# Mutations in a minibinder against a biotin carboxyl carrier protein

The target is the biotin carboxyl carrier protein of acetyl-CoA carboxylase from Spirochaetota.

Target sequence: MKDINITELLESMKKNDISEVIIKEGNKAYEFRRGGFKNPAPVATSAVAAPVAGLAPVISSSPVSASAPAASTDASPVAANNYYEVKSPLVGSFYSSPKPGSPAFVEVGQKVTKGQKLCLVEAMKNFNEIDSEVDGVIKEILCKDGDLVEFGKVIFKIEQK

Starting binder sequence: SNSPAAKMARFVRGIIQLLKNMPEDMKKAYAELDSLGLSGGELRRRKRRTKAAYHAQFRVQARKIFRRVN

In silico complex, binder last:
Amino acid sequence: MKDINITELLESMKKNDISEVIIKEGNKAYEFRRGGFKNPAPVATSAVAAPVAGLAPVISSSPVSASAPAASTDASPVAANNYYEVKSPLVGSFYSSPKPGSPAFVEVGQKVTKGQKLCLVEAMKNFNEIDSEVDGVIKEILCKDGDLVEFGKVIFKIEQK
Amino acid sequence: SNSPAAKMARFVRGIIQLLKNMPEDMKKAYAELDSLGLSGGELRRRKRRTKAAYHAQFRVQARKIFRRVN
């Protein structure tokens, strides 16, 4: 029976500069932290303590200007049209088909719908499906099978309707 | 269904595998960036973004493993 190797987990996290792995969904949670003989912070602190009546510490210190700098200030050199650029959400190897020798998921000129699978990007020995975020027609495919794509690299240009 | 300890063991094993594979992928990505002839400042910025993207992808994959074992 294989034992849980916490030492190996922590060493692998350190090698990758990852200080914690925390996942909570529903009533289940796994939490692993590196370098912390910190006392378990009382996460269940007190938030349930007493509601302080009357004196709400409602110091509105929020700079609510979030999202104001929509990154759309890019004057867009392809401003010839309303092309939507599908960008890679990760770094990895591009593949246009599910198997070597198989037909591609999409081709230039093909109509696609929101949520339609366009390609795969292989990272960490896992294949990640890249879906279209819009309806439209594929105008251009900027990568070939086996090409390394960077985070944020444009892979497809889609003419929206 | 499986015991809670068995589920956690599968999760930890999956996380370790992700963390072993990530440096290999990052090395490939850095080699590609090195080949672009970028200025030193731009190269450092791109490598920093790439590392952050791999960490974000790791978190996505870790959540997938969590759901698979639970």

All structures and binding outcomes described here come from computation, and none has been measured.

## Round 1: p.Tyr54Leu

The p.Tyr54Leu mutation, in the binder's second helix, is predicted to stabilize the complex and gives the new running best. Both tyrosine and leucine rest against target Val91, but binder Gln57 now also contacts Val91 and hydrogen-bonds to its backbone. The smaller leucine may preserve the hydrophobic contact while letting this helix settle differently.

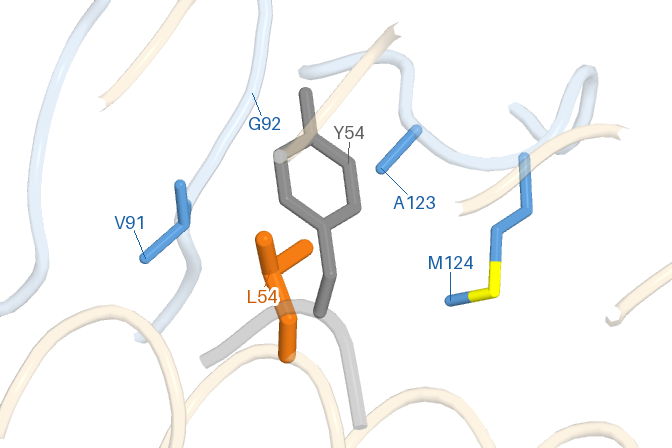
Binder p.Tyr54Leu beside target Val91 and Met124, with the old side chain gray, the new one orange and target residues blue. In every panel, a dashed line is a polar contact in that particular model; the text counts only contacts that most of the models share.

## Round 2: p.Phe11Leu + p.Glu32Gln

With p.Phe11Leu + p.Glu32Gln, the design ranks lower, and the running best stands. In the first helix, Leu11 keeps the phenylalanine's contacts with target Ile23, Tyr30 and Phe32, while Gln32 adds a hydrogen bond to the backbone of target Leu148. Leucine may fill the partly aromatic patch less well, but the contacts do not clearly explain the decline.

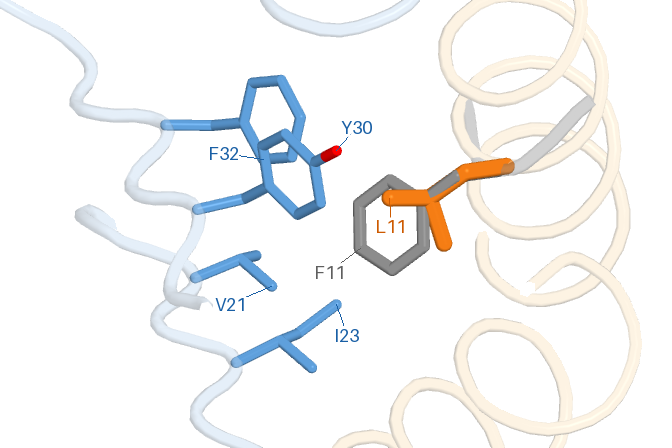
Binder p.Phe11Leu near target Ile23, Tyr30 and Phe32.

## Round 3: p.Leu18Phe

The p.Leu18Phe mutation is predicted to be severely damaging and is dropped. This first-helix position touches target Met124 with either side chain. However, binder Phe58 loses Met124 and binder Gln61 loses target Asn126, suggesting that the larger ring crowds the second helix away from these residues.

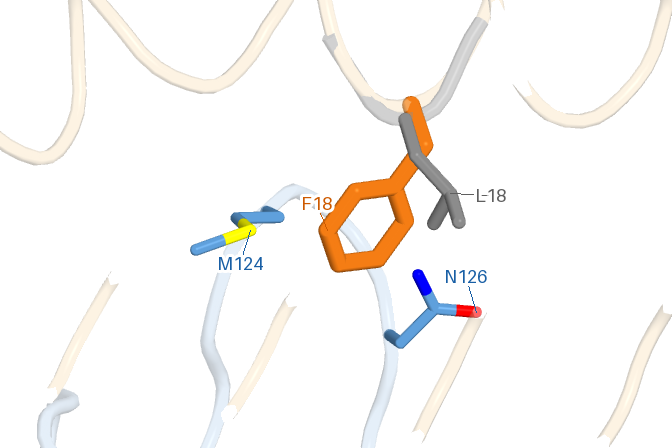
Binder p.Leu18Phe with target Met124 and Asn126.

## Round 4: p.Phe66Val

The p.Phe66Val variant is expected to be a much weaker binder and is not kept. Near the end of the second helix, Phe66 spans target Ile23, Glu25, Lys28, Ala29 and Tyr30, whereas valine misses Lys28 and Ala29. Hydrophobicity alone appears insufficient on a surface that suits a broad ring.

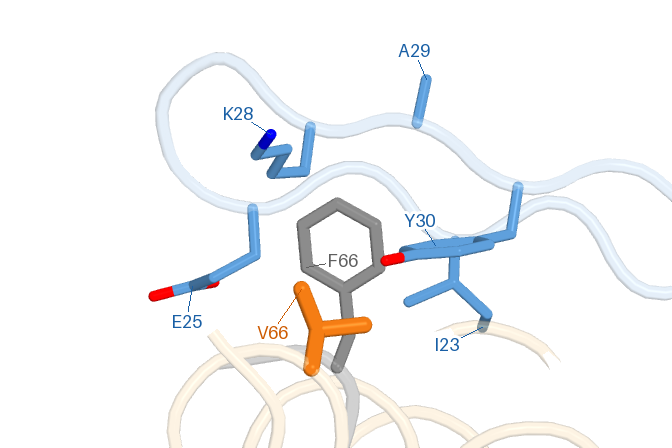
Binder p.Phe66Val beside target Ile23, Glu25, Lys28, Ala29 and Tyr30.

## Round 5: p.Lys7Arg + p.Leu54Val

The pair p.Lys7Arg + p.Leu54Val ranks far lower, leaving the running best unchanged. Arginine at binder position 7 retains a positive charge close to target Lys28. Binder Val54 loses the contact with target Val91 and only grazes Met124. Valine's shorter reach and poorer helix propensity are plausible causes, although the mutation is not tested alone.

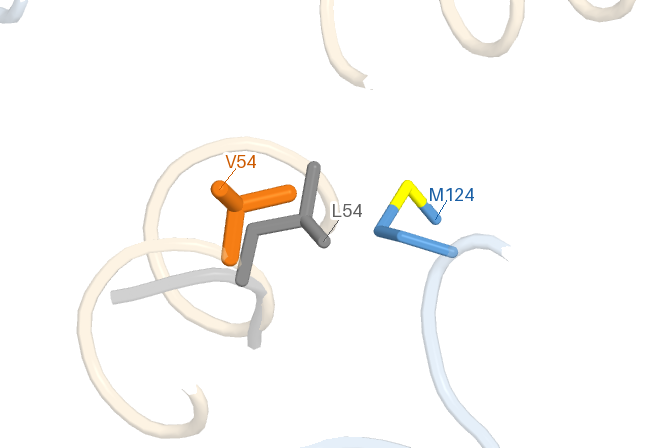
Binder p.Leu54Val near target Met124, with the old binder superimposed on the new pose.

## Round 6: p.Phe58Tyr + p.Arg63Phe

Together, p.Phe58Tyr + p.Arg63Phe are predicted to destabilize the complex greatly, and both are discarded. The variant cannot be placed reliably on the target. In the running best, binder Phe58 sits among target Ile18, Val21 and Met124, and binder Arg63 forms a salt bridge with target Glu25. A hydroxyl in that nonpolar site, the lost charge pair, or both could be responsible.

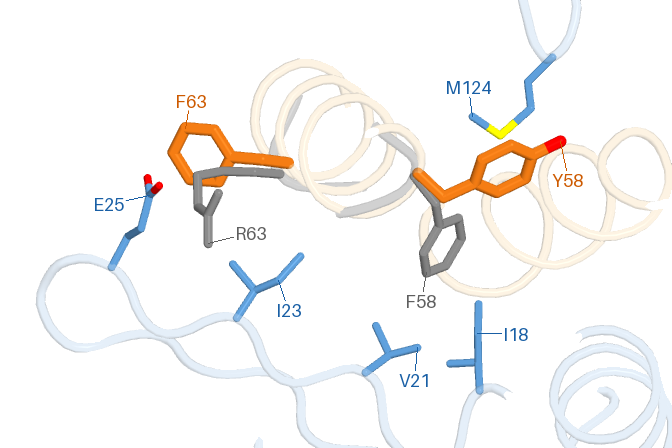
Binder p.Phe58Tyr + p.Arg63Phe overlaid on the earlier design's pose, near target Ile18, Val21, Glu25 and Met124.

## Round 7: p.Lys7Asn + p.Ala29Leu

The combination p.Lys7Asn + p.Ala29Leu is predicted to be advantageous and becomes the running best. Neutral Asn7 makes little contact but removes the binder's like charge beside target Lys28. Further along the first helix, Leu29 keeps alanine's contact with target Leu148 and also reaches Val91. Reduced repulsion and fuller hydrophobic packing may each contribute, and their effects cannot be separated.

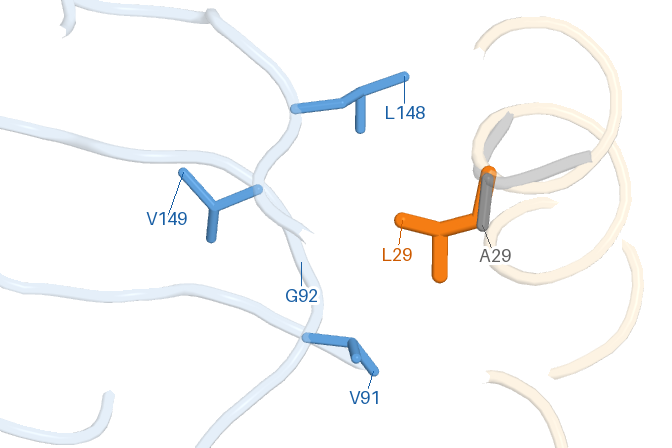
Binder p.Ala29Leu beside target Val91, Leu148 and Val149.

## Round 8: p.Ala5Gly + p.Pro23Lys

The mutations p.Ala5Gly + p.Pro23Lys are predicted to be tolerated, ranking about level with the running best, and are not adopted. Binder position 5 is peripheral with either residue. Where binder Pro23 lay against target Asn16, lysine makes a backbone hydrogen bond to it and also bonds to the backbone of target Lys15. Losses elsewhere, including the salt bridge from binder Arg49 to target Glu150, may offset these gains.

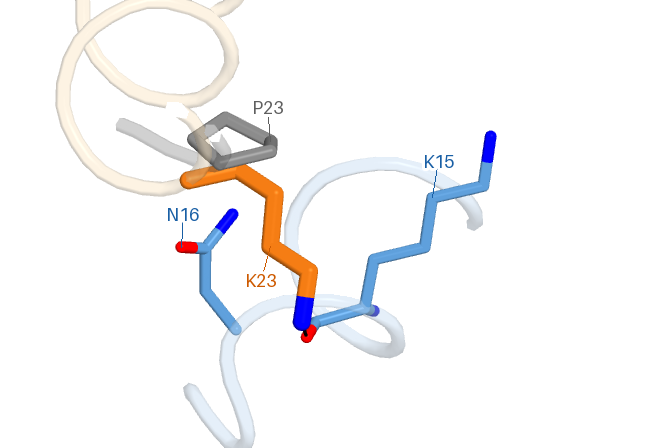
Binder p.Pro23Lys next to target Lys15 and Asn16.

## Round 9: p.Arg49Trp + p.Arg63Gly

A much weaker binder is expected from p.Arg49Trp + p.Arg63Gly, so the running best remains. No dependable bound arrangement emerges. The mutations remove second-helix arginines that paired with target Glu150 and Glu25, respectively, and glycine may also loosen the helix. Because the Arg49 bridge disappears in round 8 without an overall penalty, its loss alone may not account for this result.

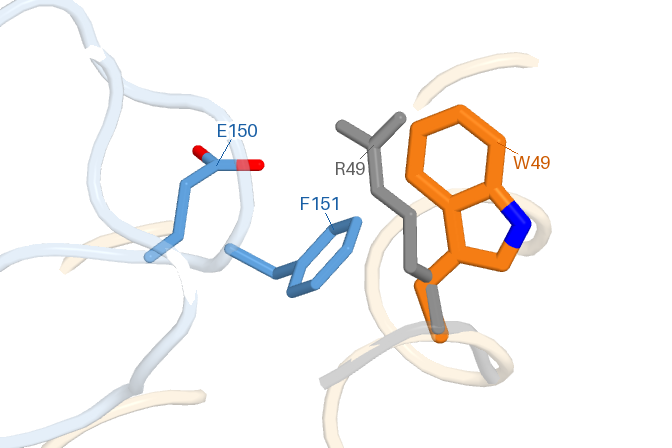
Binder p.Arg49Trp overlaid on the earlier design's pose, near target Glu150 and Phe151.

## Round 10: p.Lys51Leu + p.Leu54Val

The p.Lys51Leu + p.Leu54Val variant ranks far lower and is set aside. Its position on the target is uncertain. Leucine cannot replace the salt bridge from binder Lys51 to target Asp17, and valine shortens the side chain that met target Val91. Both variants containing Val54 fare badly, which casts suspicion on it without isolating its effect.

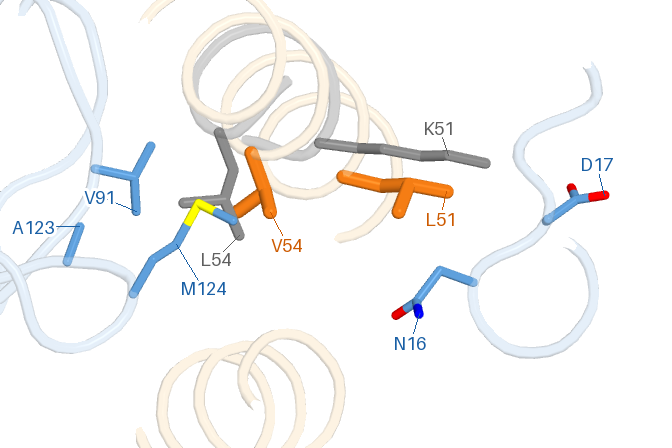
Binder p.Lys51Leu + p.Leu54Val with target Asp17, Val91 and Met124.

## Round 11: p.Pro23Gln + p.Arg59Phe

The pair p.Pro23Gln + p.Arg59Phe is predicted to stabilize the complex and is carried forward as the running best. Binder Gln23 touches target Lys15 and makes a backbone hydrogen bond to Asn16; unlike proline, it has a backbone NH to donate. In the second helix, Arg59 only skimmed target Ile18 and Glu20, whereas phenylalanine lies against Val21. Lys23 forms a similar backbone bond in round 8 without a net gain, so the new hydrophobic contact may matter, but neither mutation is tested alone.

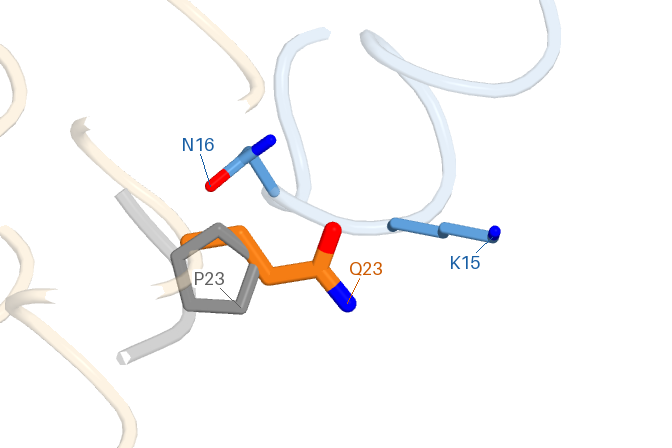
Binder p.Pro23Gln next to target Lys15 and Asn16.

## Round 12: p.Ile15Arg + p.Phe58Trp

Combining p.Ile15Arg + p.Phe58Trp is predicted to be highly damaging, and neither is retained. The model finds no trustworthy placement for the binder. Arginine introduces a charge where binder Ile15 met target Leu9, and tryptophan adds bulk where binder Phe58 fitted among target Ile18, Val21 and Met124. Either could disrupt this hydrophobic region.

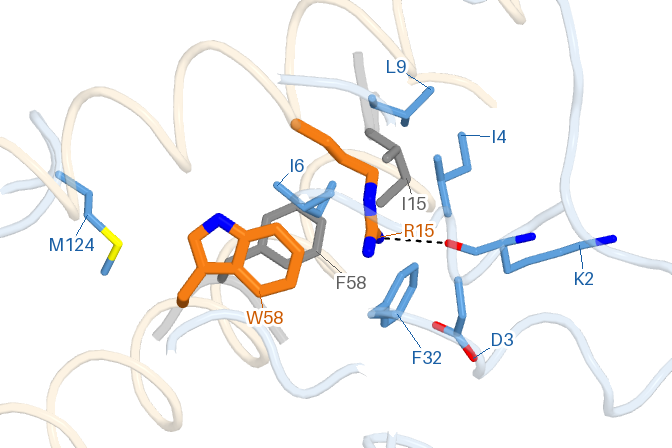
Binder p.Ile15Arg + p.Phe58Trp with target Ile4, Leu9, Phe32 and Met124.

## Round 13: p.Gln61His + p.Phe66Gln

With p.Gln61His + p.Phe66Gln, the design ranks far below the running best and is dropped. Binder His61 still touches target Asn126 but lacks the glutamine's hydrogen bond. Binder Gln66 loses target Lys28 and Ala29, just as valine does in round 4. This repeated pattern supports a role for the aromatic ring, though His61 may share the blame.

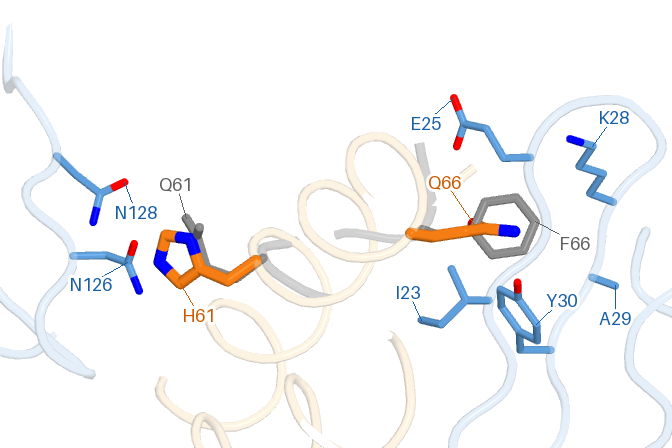
Binder p.Gln61His + p.Phe66Gln near target Ile23, Glu25, Tyr30 and Asn126.

## Round 14: p.Arg46Asn

On its own, p.Arg46Asn is predicted to destabilize the complex substantially, and the arginine stays. Binder Arg46, in the second helix, forms a salt bridge with target Glu150, which the short, neutral asparagine scarcely reaches. A new bridge between binder Glu24 and target Lys125 does not compensate, suggesting that the pairing at Glu150 is important.

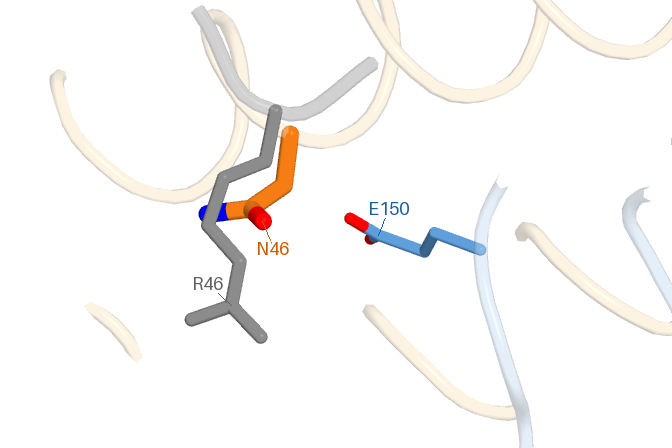
Binder p.Arg46Asn near target Glu150.

## Round 15: p.Asn7Phe + p.Gln57Glu

The p.Asn7Phe + p.Gln57Glu variant is expected to be a far weaker binder and is not pursued. Binder Phe7 makes fuller contact with target Tyr30, but the backbone hydrogen bond from binder Met8 to that residue disappears. Binder Glu57 shifts to target Met124, giving up Leu90 and the hydrogen bond to the Val91 backbone. Glutamate lacks glutamine's side-chain donor, which may explain the shift.

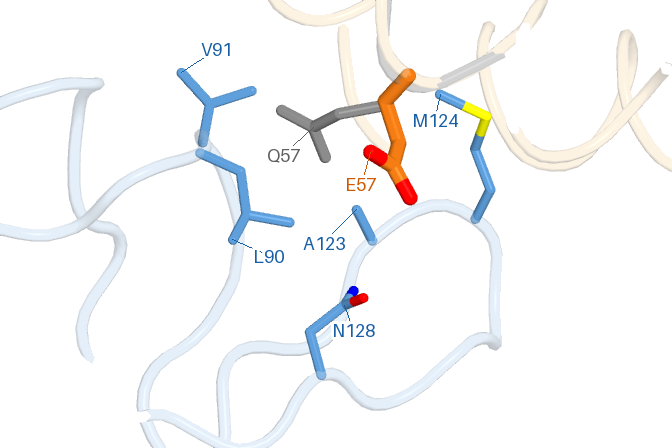
Binder p.Gln57Glu with target Leu90, Val91 and Met124.

## Round 16: p.Leu19Glu + p.Gln57Leu

The mutations p.Leu19Glu + p.Gln57Leu rank far lower and leave the running best in place. Binder Leu19 nestled against Ser12, Met13 and Asn16 of a target helix; glutamate loses these contacts and puts a like charge near target Glu8. Binder Leu57, like Glu57, lacks a side-chain donor and trades target Leu90 and Val91 for Met124. Both changes plausibly contribute.

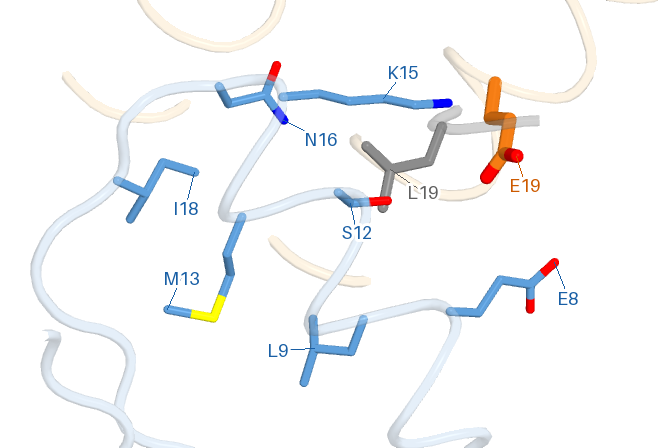
Binder p.Leu19Glu near target Glu8, Ser12, Met13 and Asn16.

## Final design and target preferences

The best design overall comes from round 11 and carries p.Lys7Asn + p.Pro23Gln + p.Ala29Leu + p.Tyr54Leu + p.Arg59Phe. It ranks far higher than the starting design, and its interface is predicted with confidence.

Final binder sequence: SNSPAANMARFVRGIIQLLKNMQEDMKKLYAELDSLGLSGGELRRRKRRTKAALHAQFFVQARKIFRRVN

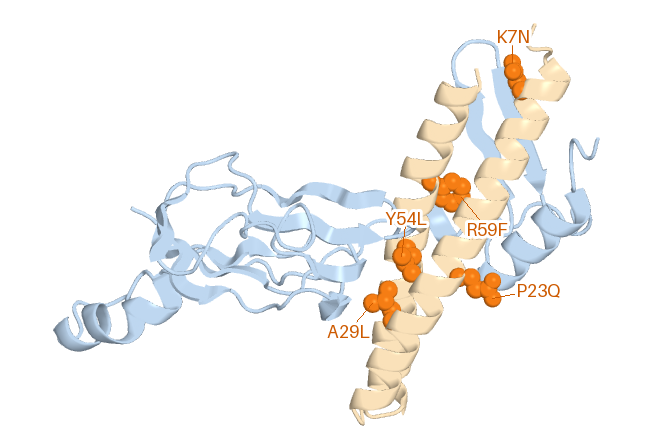
The final complex, with the target pale blue, the binder pale orange and side chains that differ from the start as orange spheres.

The predictions favor closely fitted hydrophobic side chains with a few well-placed polar partners. Single mutations give the clearest evidence: binder position 54 favors leucine over tyrosine at target Val91, position 18 leucine over phenylalanine at Met124, position 66 phenylalanine over valine beside Ile23 and Tyr30, and position 46 arginine over asparagine opposite Glu150.

Combined mutations suggest, less firmly, keeping binder Phe11, Ile15, Leu19 and Phe58 on the target's nonpolar surface and extending that coverage with Leu29 and Phe59. They also favor a hydrogen-bond donor at binder position 57 for the target's Val91 backbone, and a neutral, polar residue at position 7 near target Lys28. Binder Lys51 and Arg63 are best retained, since every variant replacing them ranks far lower. The changes to avoid are extra bulk at binder positions 18 and 58, shorter side chains at 54 and 66, charges at 15 and 19, and loss of the positive charge at 46.